# A nanobody meets a cupin, one mutation at a time

Let's begin with a methionine. It sits in a loop of our target, a cupin type-2 domain-containing protein from Bacillales, and offers a binder both a nonpolar side chain to lean on and a backbone to pair with. Our binder is a nanobody of 116 residues.

Here is the target: MALSNIQQIIEERVFEIDKIAKFDPNNPQKNYFYETDKTVGAVWCLEPGQEVYLHSHSNVDDIWVCIEGTGTYFPDMENEIQIGKGMVILAKPNQIHGMRNTGEERFLFVGFAAGSLPMDITRY

And here is the starting design: QLQLVESGGGLVQAGGSMRLSCAASGSGDIIYMGWHRQAPGKQRELVAAISRSSAYYDDSVKGRFTISRDNTKNTVYLQMNSLKVEDTAVYYCARLGAFIDEVLYWGQGTQVTVSS

Predicted structure:
């Protein structure tokens, strides 16, 4: 295997989350790192107090993998669940989901979506 | 930096056809692209979106417009047939995010005018 071929494979297939992550003091950040016809991956970066507002998708599974820090997951308009590193959240089609960094440290999670892309969105 | 350059707009009579092109440069492989339009006095609205092989169309253009792409040239096309006066608008190429209504980058736009 040629050295240039290995470099290309790494660049196209291996993603380092901490190098992709970008935070902004004014707005939550979503940083895509790959896109296909079937799935998409992004790193969500939340400073304290920032959030991903409640929403749902009719045409994908949406999967959040918590990487660093802690936050509050909202599975609907009434409930809250504390989540952090190593926890995985699945939102099936039409399931409401949202997230807020309710802590004092940065919160980072990876979002994957699988299904019909681009996905629709309903906001609440 | 990503650049989106539209071409192909202009004046056309109702019932006619026109093809818009959008060349993307300055960024890696772009999977989700689309066309929005803004008619006079109206908000910008999604017209069509495309992934590598799948397409979405607003109901107002289904059957008349076709979005396509040349994966080797990083170029997206909008073929507009059976044009109506109400299709008159500035048409914008857009690099889309994973949400169908999310635009990460806009082109500068190209005017399409359909005369009766």
């Amino acid at each position: 295997m040629a050295l240039s071929n290995i470099q290309q494979i790494i660049e196209e297939r291996v993603f380092e989350i901490d190098k992709i992550a970008k935070f902004d003091p004014n707005n939550p950040q979503k940083n895509y790192f790959y896109e296909t016809d079937k799935t998409v991956g992004a790193v969500w970066c939340l400073e304290p107090g920032q959030e991903v507002y409640l929403h749902s998708h009719s045409n994908v599974d949406d999967i959040w993998v918590c990487i660093e820090g802690t936050g509050t997951y909202f599975p609907d308009m009434e409930n809250e669940i504390q989540i952090g590193k190593g926890m995985v959240i699945l939102a099936k089609p039409n399931q409401i989901h949202g997230m807020r960094n309710t802590g004092e440290e940065r919160f980072l999670f990876v979002g994957f979506a699988a299904g019909s892309l681009p996905m629709d969105i309903t906001r609440y | 930096q990503l650049q989106l350059v539209e071409s192909g707009g202009g004046l056309v009579q109702a019932g006619g056809s026109m093809r818009l092109s959008c060349a993307a440069s300055g960024s890696g492989d772009i999977i989700y692209m689309g066309w929005h339009r803004q008619a006079p006095g109206k908000q910008r609205e999604l017209v069509a979106a495309i992934s590598r092989s799948s397409a979405y169309y607003d109901d107002s253009v289904k059957g008349r417009f076709t979005i396509s792409r040349d994966n080797t040239k990083n170029t997206v096309y909008l073929q507009m047939n059976s044009l109506k006066v109400e299709d008159t608008a500035v048409y914008y190429c857009a690099r889309l995010g994973a949400f169908i209504d999310e635009v990460l980058y806009w082109g500068q736009g190209t005017q399409v005018t359909v005369s009766s």

Every structure and binding verdict here comes from a modelled interface, computed rather than measured. Numbering is sequential along each chain, with no antibody scheme, and both chains happen to have a Y32.

At the start, the binder's CDR3 loop pairs with that methionine, target M119, and forms salt bridges with target K30, E35 and R123. CDR1 lies against target E35 and T36, while CDR2 meets target D37. We compare each mutant with the best design so far, which we call the reference.

## 1. F99->L

We start in CDR3, where F99 rests against target H57, M119 and I121. As a variant of the reference, F99->L is predicted to be an about equally effective binder. Leucine keeps M119 and I121 but gives up H57, and binder L104 leaves target Y32. A smaller hydrophobic group seems sufficient here, but the reference stays as it is.

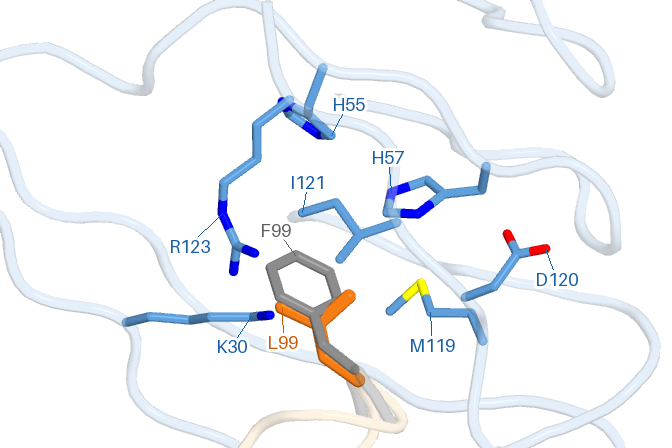
F99->L, with the old side chain gray, the new one orange, and target residues including H57, M119 and I121 blue. Each close-up shows one of several predicted models, with close polar atoms joined by dashes; the text counts only contacts that most of the models share.

## 2. Y32->V

The binder's Y32, in CDR1, touches target E35, L117 and P118 and hydrogen-bonds to the backbone of T36. When we assess Y32->V, its predicted binding is weaker than the reference's. No reliable bound arrangement emerges, so we can only infer that short, nonpolar valine misses the tyrosine's reach and hydrogen bond.

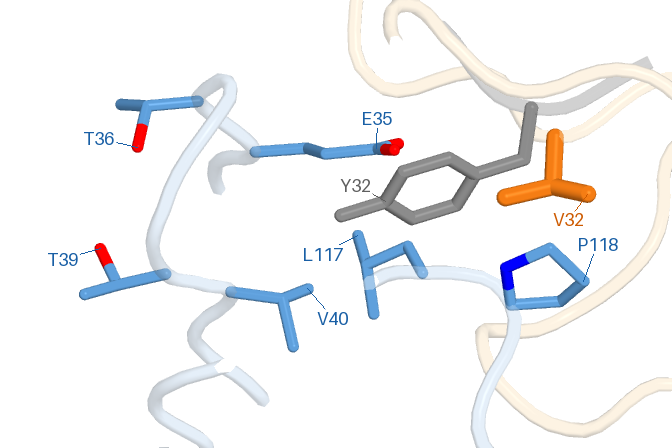
Binder Y32->V beside target E35, T36, L117 and P118.

## 3. D29->N

D29, also in CDR1, has no lasting contact with the target. According to the prediction, D29->N makes the binder worse at holding on. The mutant's placement is uncertain, and the contacts don't explain why removing this charge should matter.

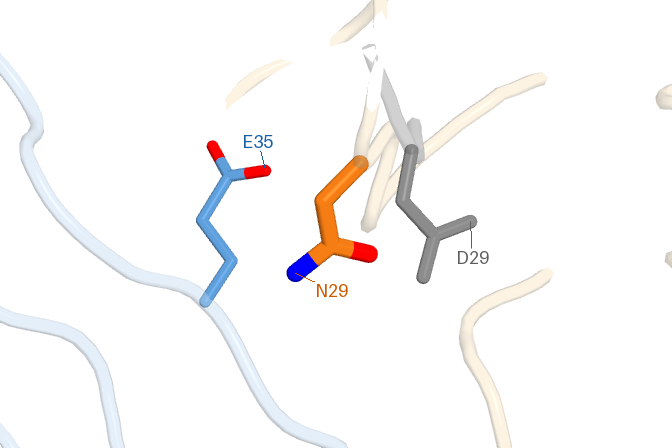
D29->N, overlaid on the reference pose, with target E35.

## 4. R95->T

R95, at the base of CDR3, forms a salt bridge with target E35. Where R95->T is made, predicted affinity falls steeply. The mutant finds no convincing position on the target. Threonine is short and neutral, so the likely cost is leaving that glutamate without its positive partner.

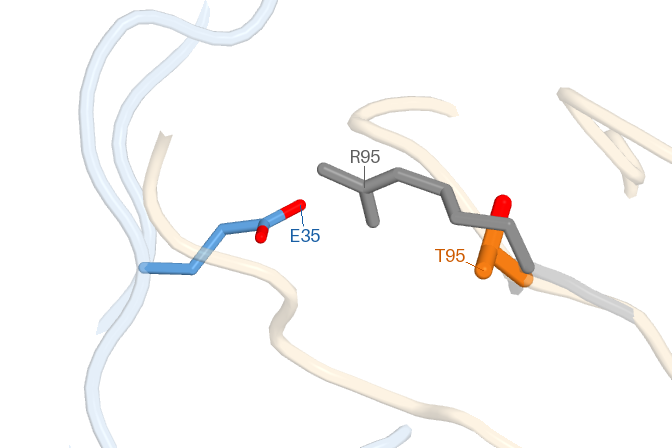
R95->T, overlaid on the reference pose, with target E35.

## 5. Y56->H

Now to CDR2, where Y56 makes no consistent contact with the target. With Y56->H, binding is expected to increase relative to the reference, and we carry the mutation forward. Histidine just grazes target N59, S116, L117 and P118. A smaller polar ring may suit this edge of the site, though such faint contacts are thin evidence.

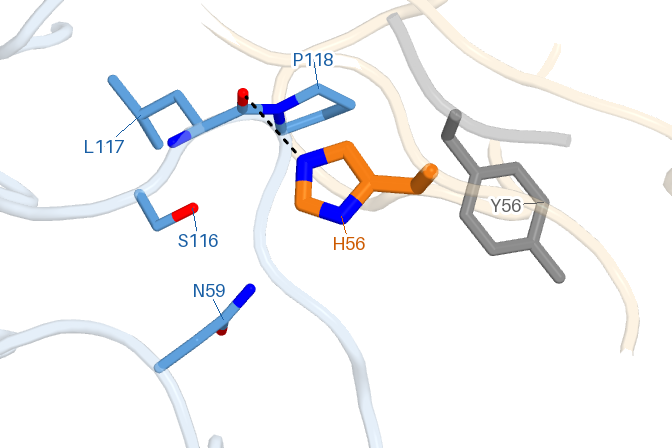
Y56->H with target N59, S116, L117 and P118.

## 6. I31->Y

In our new reference, I31 of CDR1 leans on target E35. The I31->Y variant is predicted to be a weaker binder. Tyrosine touches both E35 and T36, while binder E102 stops packing against target Y32. Perhaps the larger ring disturbs the fit elsewhere; an added contact is not automatically a gain.

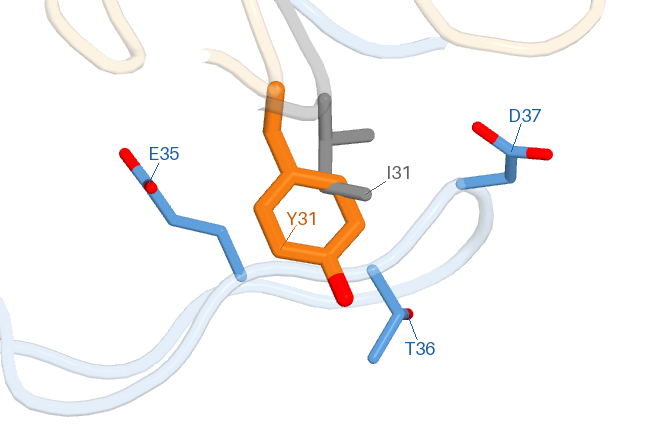
I31->Y with target E35, T36 and D37.

## 7. I31->H

We stay with I31 and its contact with target E35. For I31->H, computed binding is far weaker than that of the reference. There is no trustworthy pose to inspect. Taken with the tyrosine result, this suggests that the position prefers a branched aliphatic side chain to a ring bearing polar atoms.

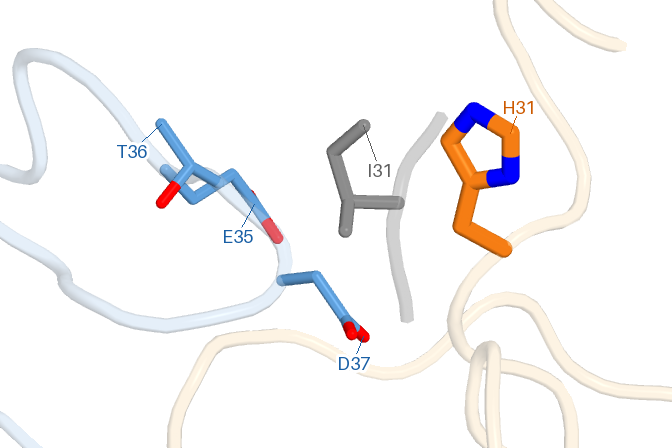
I31->H with target E35, T36 and D37.

## 8. Y32->N

Binder Y32 currently lies against target E35 and L117 and bonds to the T36 backbone. According to the prediction, Y32->N makes the binder much worse at holding the target. The complex cannot be placed with confidence. Asparagine can donate a hydrogen bond, but like valine it is probably too short to stand in for tyrosine.

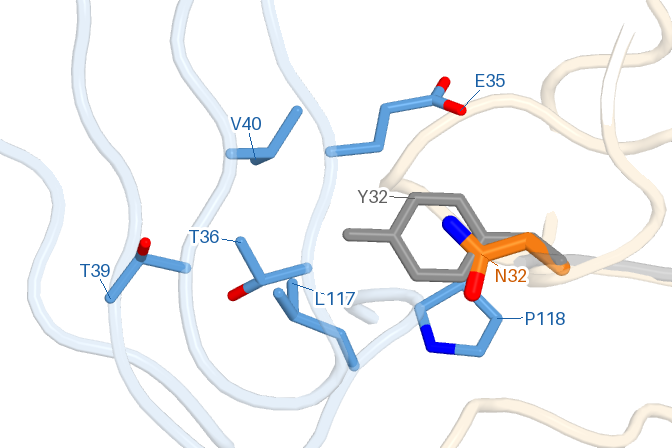
Binder Y32->N, overlaid on the reference pose, with target E35, T36, L117 and P118.

## 9. A98->F

A98 in CDR3 nestles against target Y32 and V40, and its backbone hydrogen-bonds to that tyrosine and to the backbone of M119. Where A98->F is made, modelled affinity drops sharply. No dependable pose results. Backbone pairing needs the chains close together, and a phenyl ring plausibly has no room where a methyl group fits.

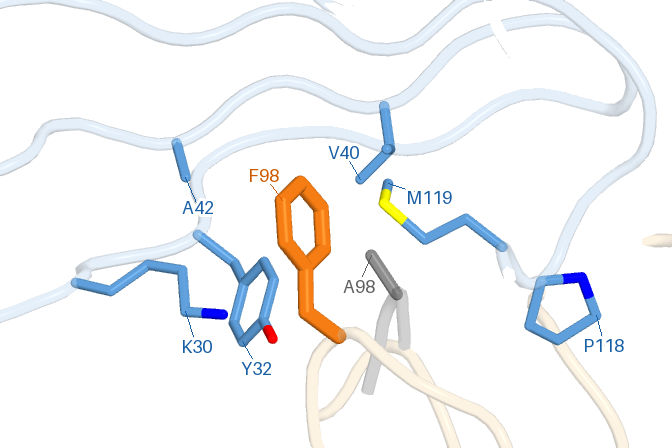
A98->F with target Y32, V40, A42 and M119.

## 10. Y32->F

This mutation removes only the hydroxyl from binder Y32, the residue that touches target E35 and L117 and bonds to the T36 backbone. With Y32->F, binding is expected to decrease greatly relative to the reference.

The binder shifts, and phenylalanine sits against target Y32, E35 and V40. Binder I31 moves from target E35 to Y32 and F33, binder S51 trades target D37 for E35, and binder R52 loses its backbone bond to D37. The hydroxyl apparently helps hold the interface in register.

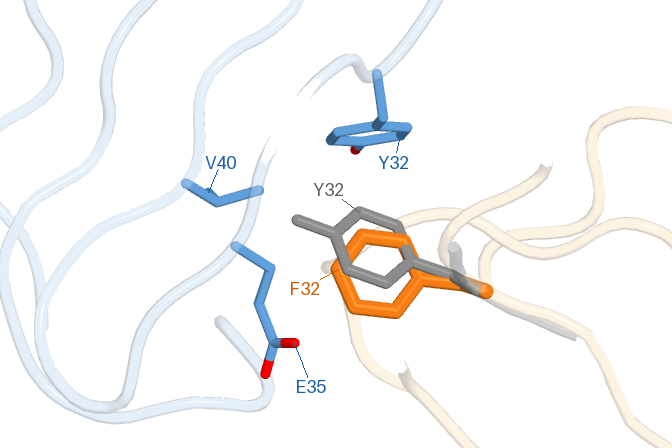
Binder Y32->F, with the reference overlaid on the mutant's pose, beside target Y32, E35 and V40.

## 11. R52->Y

R52 in CDR2 lies against target D37 and hydrogen-bonds to it through its own backbone. As a variant of the reference, R52->Y is predicted to be a stronger binder, so Y52 joins H56 in the design we carry forward.

Tyrosine keeps both interactions, while binder I31 leaves target E35 and binder L104 leaves target Y32. These contacts don't explain the gain. Notice, though, that the arginine has no salt bridge with D37 to lose, which may be why its charge is dispensable.

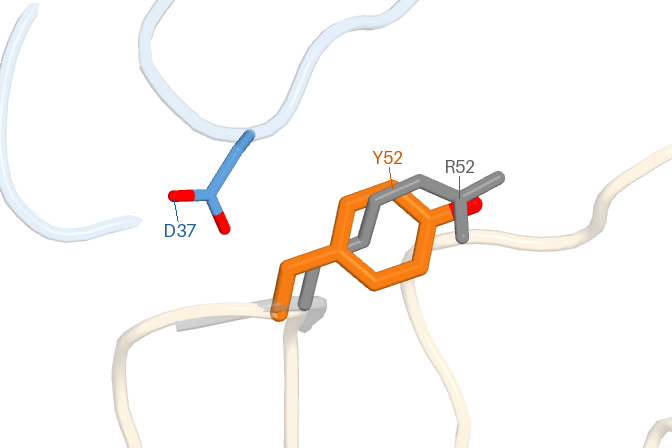
R52->Y with target D37.

## 12. I100->L

I100 in CDR3 runs along target P118, M119 and D120, pairing backbone to backbone with M119. When we assess I100->L, its predicted binding is roughly on par with the reference's, so we keep isoleucine. Leucine makes the same contacts, which probably accounts for the tie. Elsewhere, binder S54 switches its hydrogen bond from target S116 to the L117 backbone, and binder L96 reaches target P118.

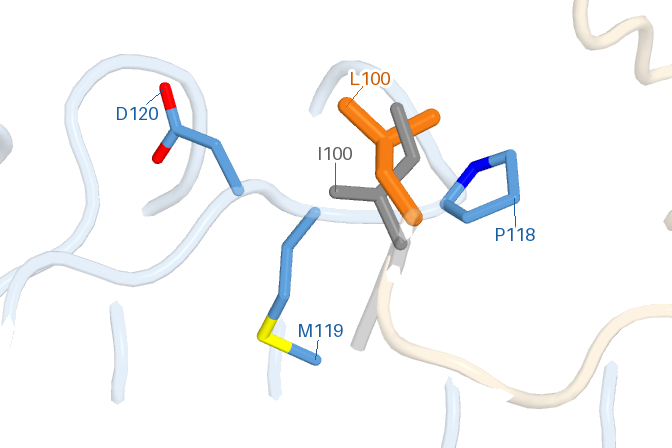
I100->L with target P118, M119 and D120.

## 13. Y32->F

With Y52 in place, binder Y32 touches target E35, L117 and P118 and still bonds to the T36 backbone. According to the prediction, Y32->F leaves this binder far worse at holding the target. This time the ring keeps its neighbours, and binder I31 even regains target E35. The hydrogen bond is what goes missing, which points more directly to the hydroxyl.

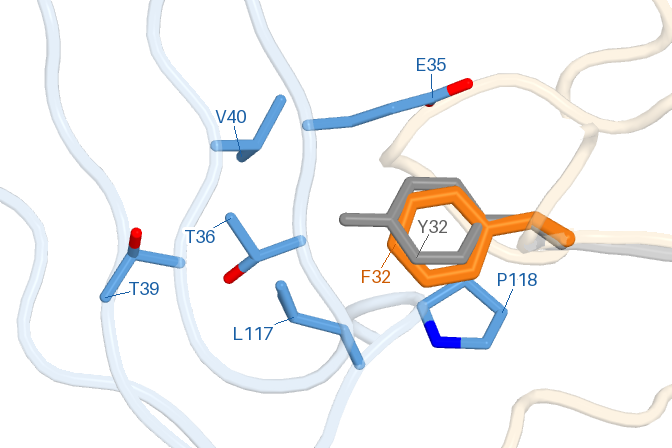
Binder Y32->F with target E35, T36, L117 and P118.

## 14. Y32->M

Next, a flexible side chain replaces that same tyrosine, with its packing against target E35, L117 and P118 and its bond to T36. Where Y32->M is made, computed affinity plunges. Methionine reaches E35 and P118 but loses L117 and the T36 bond. Binder I31 and L104 recover contacts, while binder S54 loses its bond to target S116. Hydrophobic bulk alone appears to be a poor substitute.

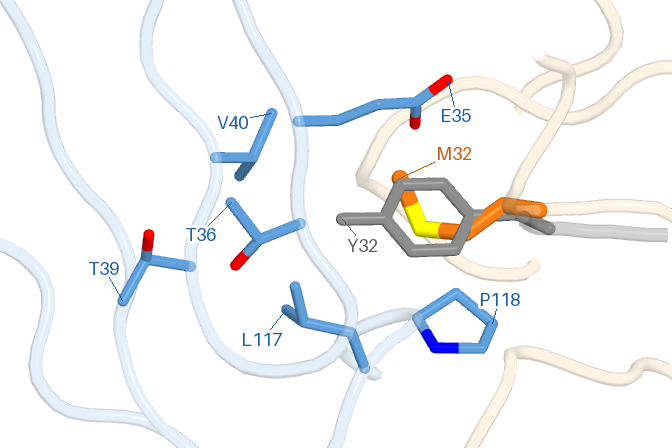
Binder Y32->M with target E35, T36, L117 and P118.

## 15. F99->L

We return to F99, still against target H57, M119 and I121, in a reference that now carries H56 and Y52. With F99->L, binding is expected to increase, and this mutant becomes the reference.

Leucine again keeps M119 and I121. Binder S54 now packs against target S116 instead of bonding to it, binder A98 loses its backbone bond to target Y32, and binder E102 loses its salt bridge to target K30. Those changes offer no clear reason for the gain. The lesson is that a mutation neutral in one background can help in another.

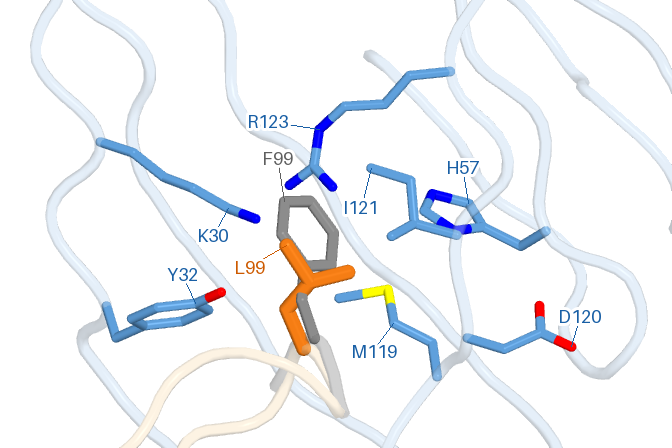
F99->L with target K30, Y32, H57, M119 and I121.

## 16. Y32->N

In this reference, binder Y32 retains its contacts with target E35, L117 and P118 and its bond to the T36 backbone. The Y32->N variant is predicted to be a much weaker binder. Once more it has no well-defined pose, suggesting that the gains elsewhere cannot make up for a short side chain here.

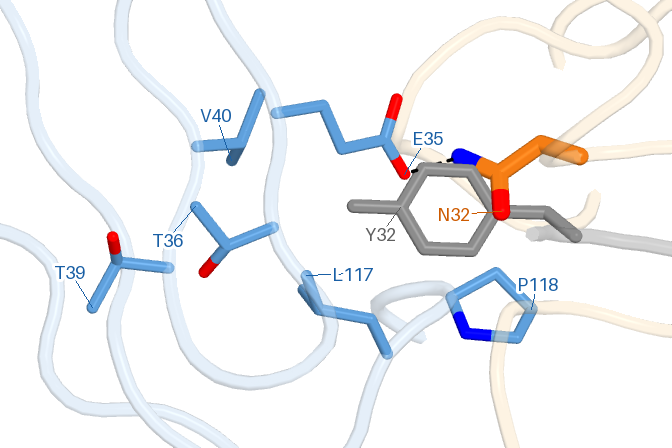
Binder Y32->N with target E35, T36, L117 and P118.

## 17. E102->M

E102 in CDR3 hydrogen-bonds to the target's Y32. For E102->M, modelled binding is far weaker than that of the reference. Methionine finds no stable contact, the binder shifts, and its A49 and S54 come away from target P118 and S116, respectively. Even without its salt bridge, the glutamate seems to be an important anchor, probably because a carboxylate accepts the tyrosine's hydrogen bond so well.

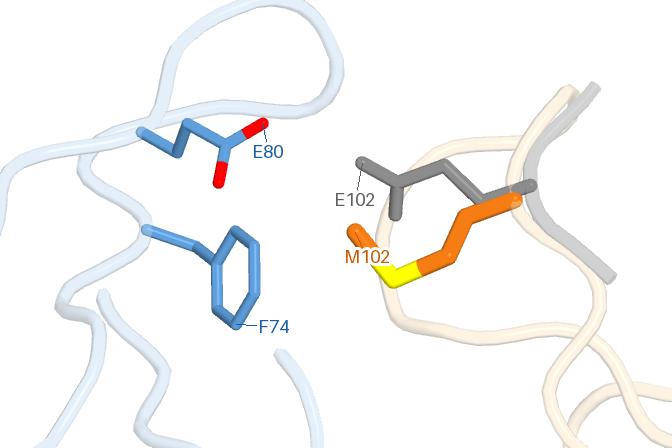
E102->M, with the reference overlaid on the mutant's pose, and target F74 and E80.

## 18. Y32->F

Now we remove the hydroxyl in the L99 background, where binder Y32 meets target E35, L117 and P118 and bonds to the T36 backbone. According to the prediction, Y32->F makes the binder worse at holding the target. The ring's packing survives, but the bond goes, as do the contacts of binder A49 and S54. The penalty is milder than before, yet it again implicates the hydroxyl.

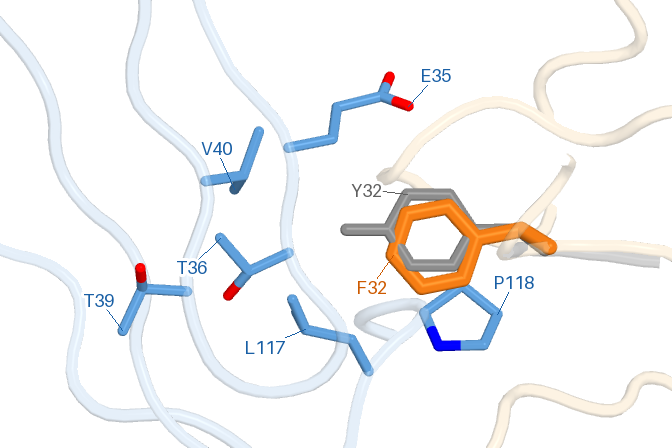
Binder Y32->F among target E35, T36, L117 and P118.

## What this target wants

The best design is mutant 15, which combines Y56->H, R52->Y and F99->L. It is predicted to bind far better than the start, and its interface is modelled with confidence.

Here is its sequence: QLQLVESGGGLVQAGGSMRLSCAASGSGDIIYMGWHRQAPGKQRELVAAISYSSAHYDDSVKGRFTISRDNTKNTVYLQMNSLKVEDTAVYYCARLGALIDEVLYWGQGTQVTVSS

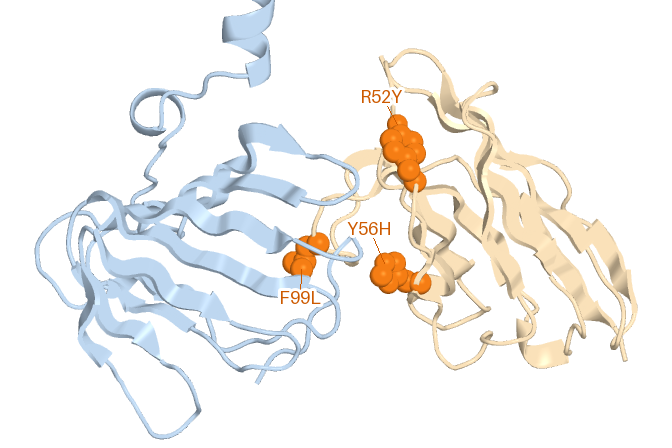
The whole final complex, with the target pale blue, the binder pale orange, and side chains that differ from the start as orange spheres.

So what do the predictions favor? Most consistently, they favor tyrosine at binder position 32, with its ring against target E35, L117 and P118 and its hydroxyl available to the T36 backbone. They also favor a long, positive R95 opposite target E35, and a hydrogen-bond acceptor, E102, opposite target Y32.

Around the methionine we began with, they favor backbone pairing supported by modest hydrophobic side chains on the binder: a small alanine at 98, leucine at 99 in the final background, and either isoleucine or leucine at 100. In CDR2, they prefer Y52 against target D37, along with H56, which in the final model bonds to the backbone of target S116. Binder S51 and S53 also bond to target D37, and binder D101 pairs with target R123, though no mutant tests these positions.

The predictions argue against bulk at binder position 98, polar rings at 31, and stripping the polar groups from Y32, R95 or E102. They also favor leaving binder D29 alone, even though it has no steady partner on the target.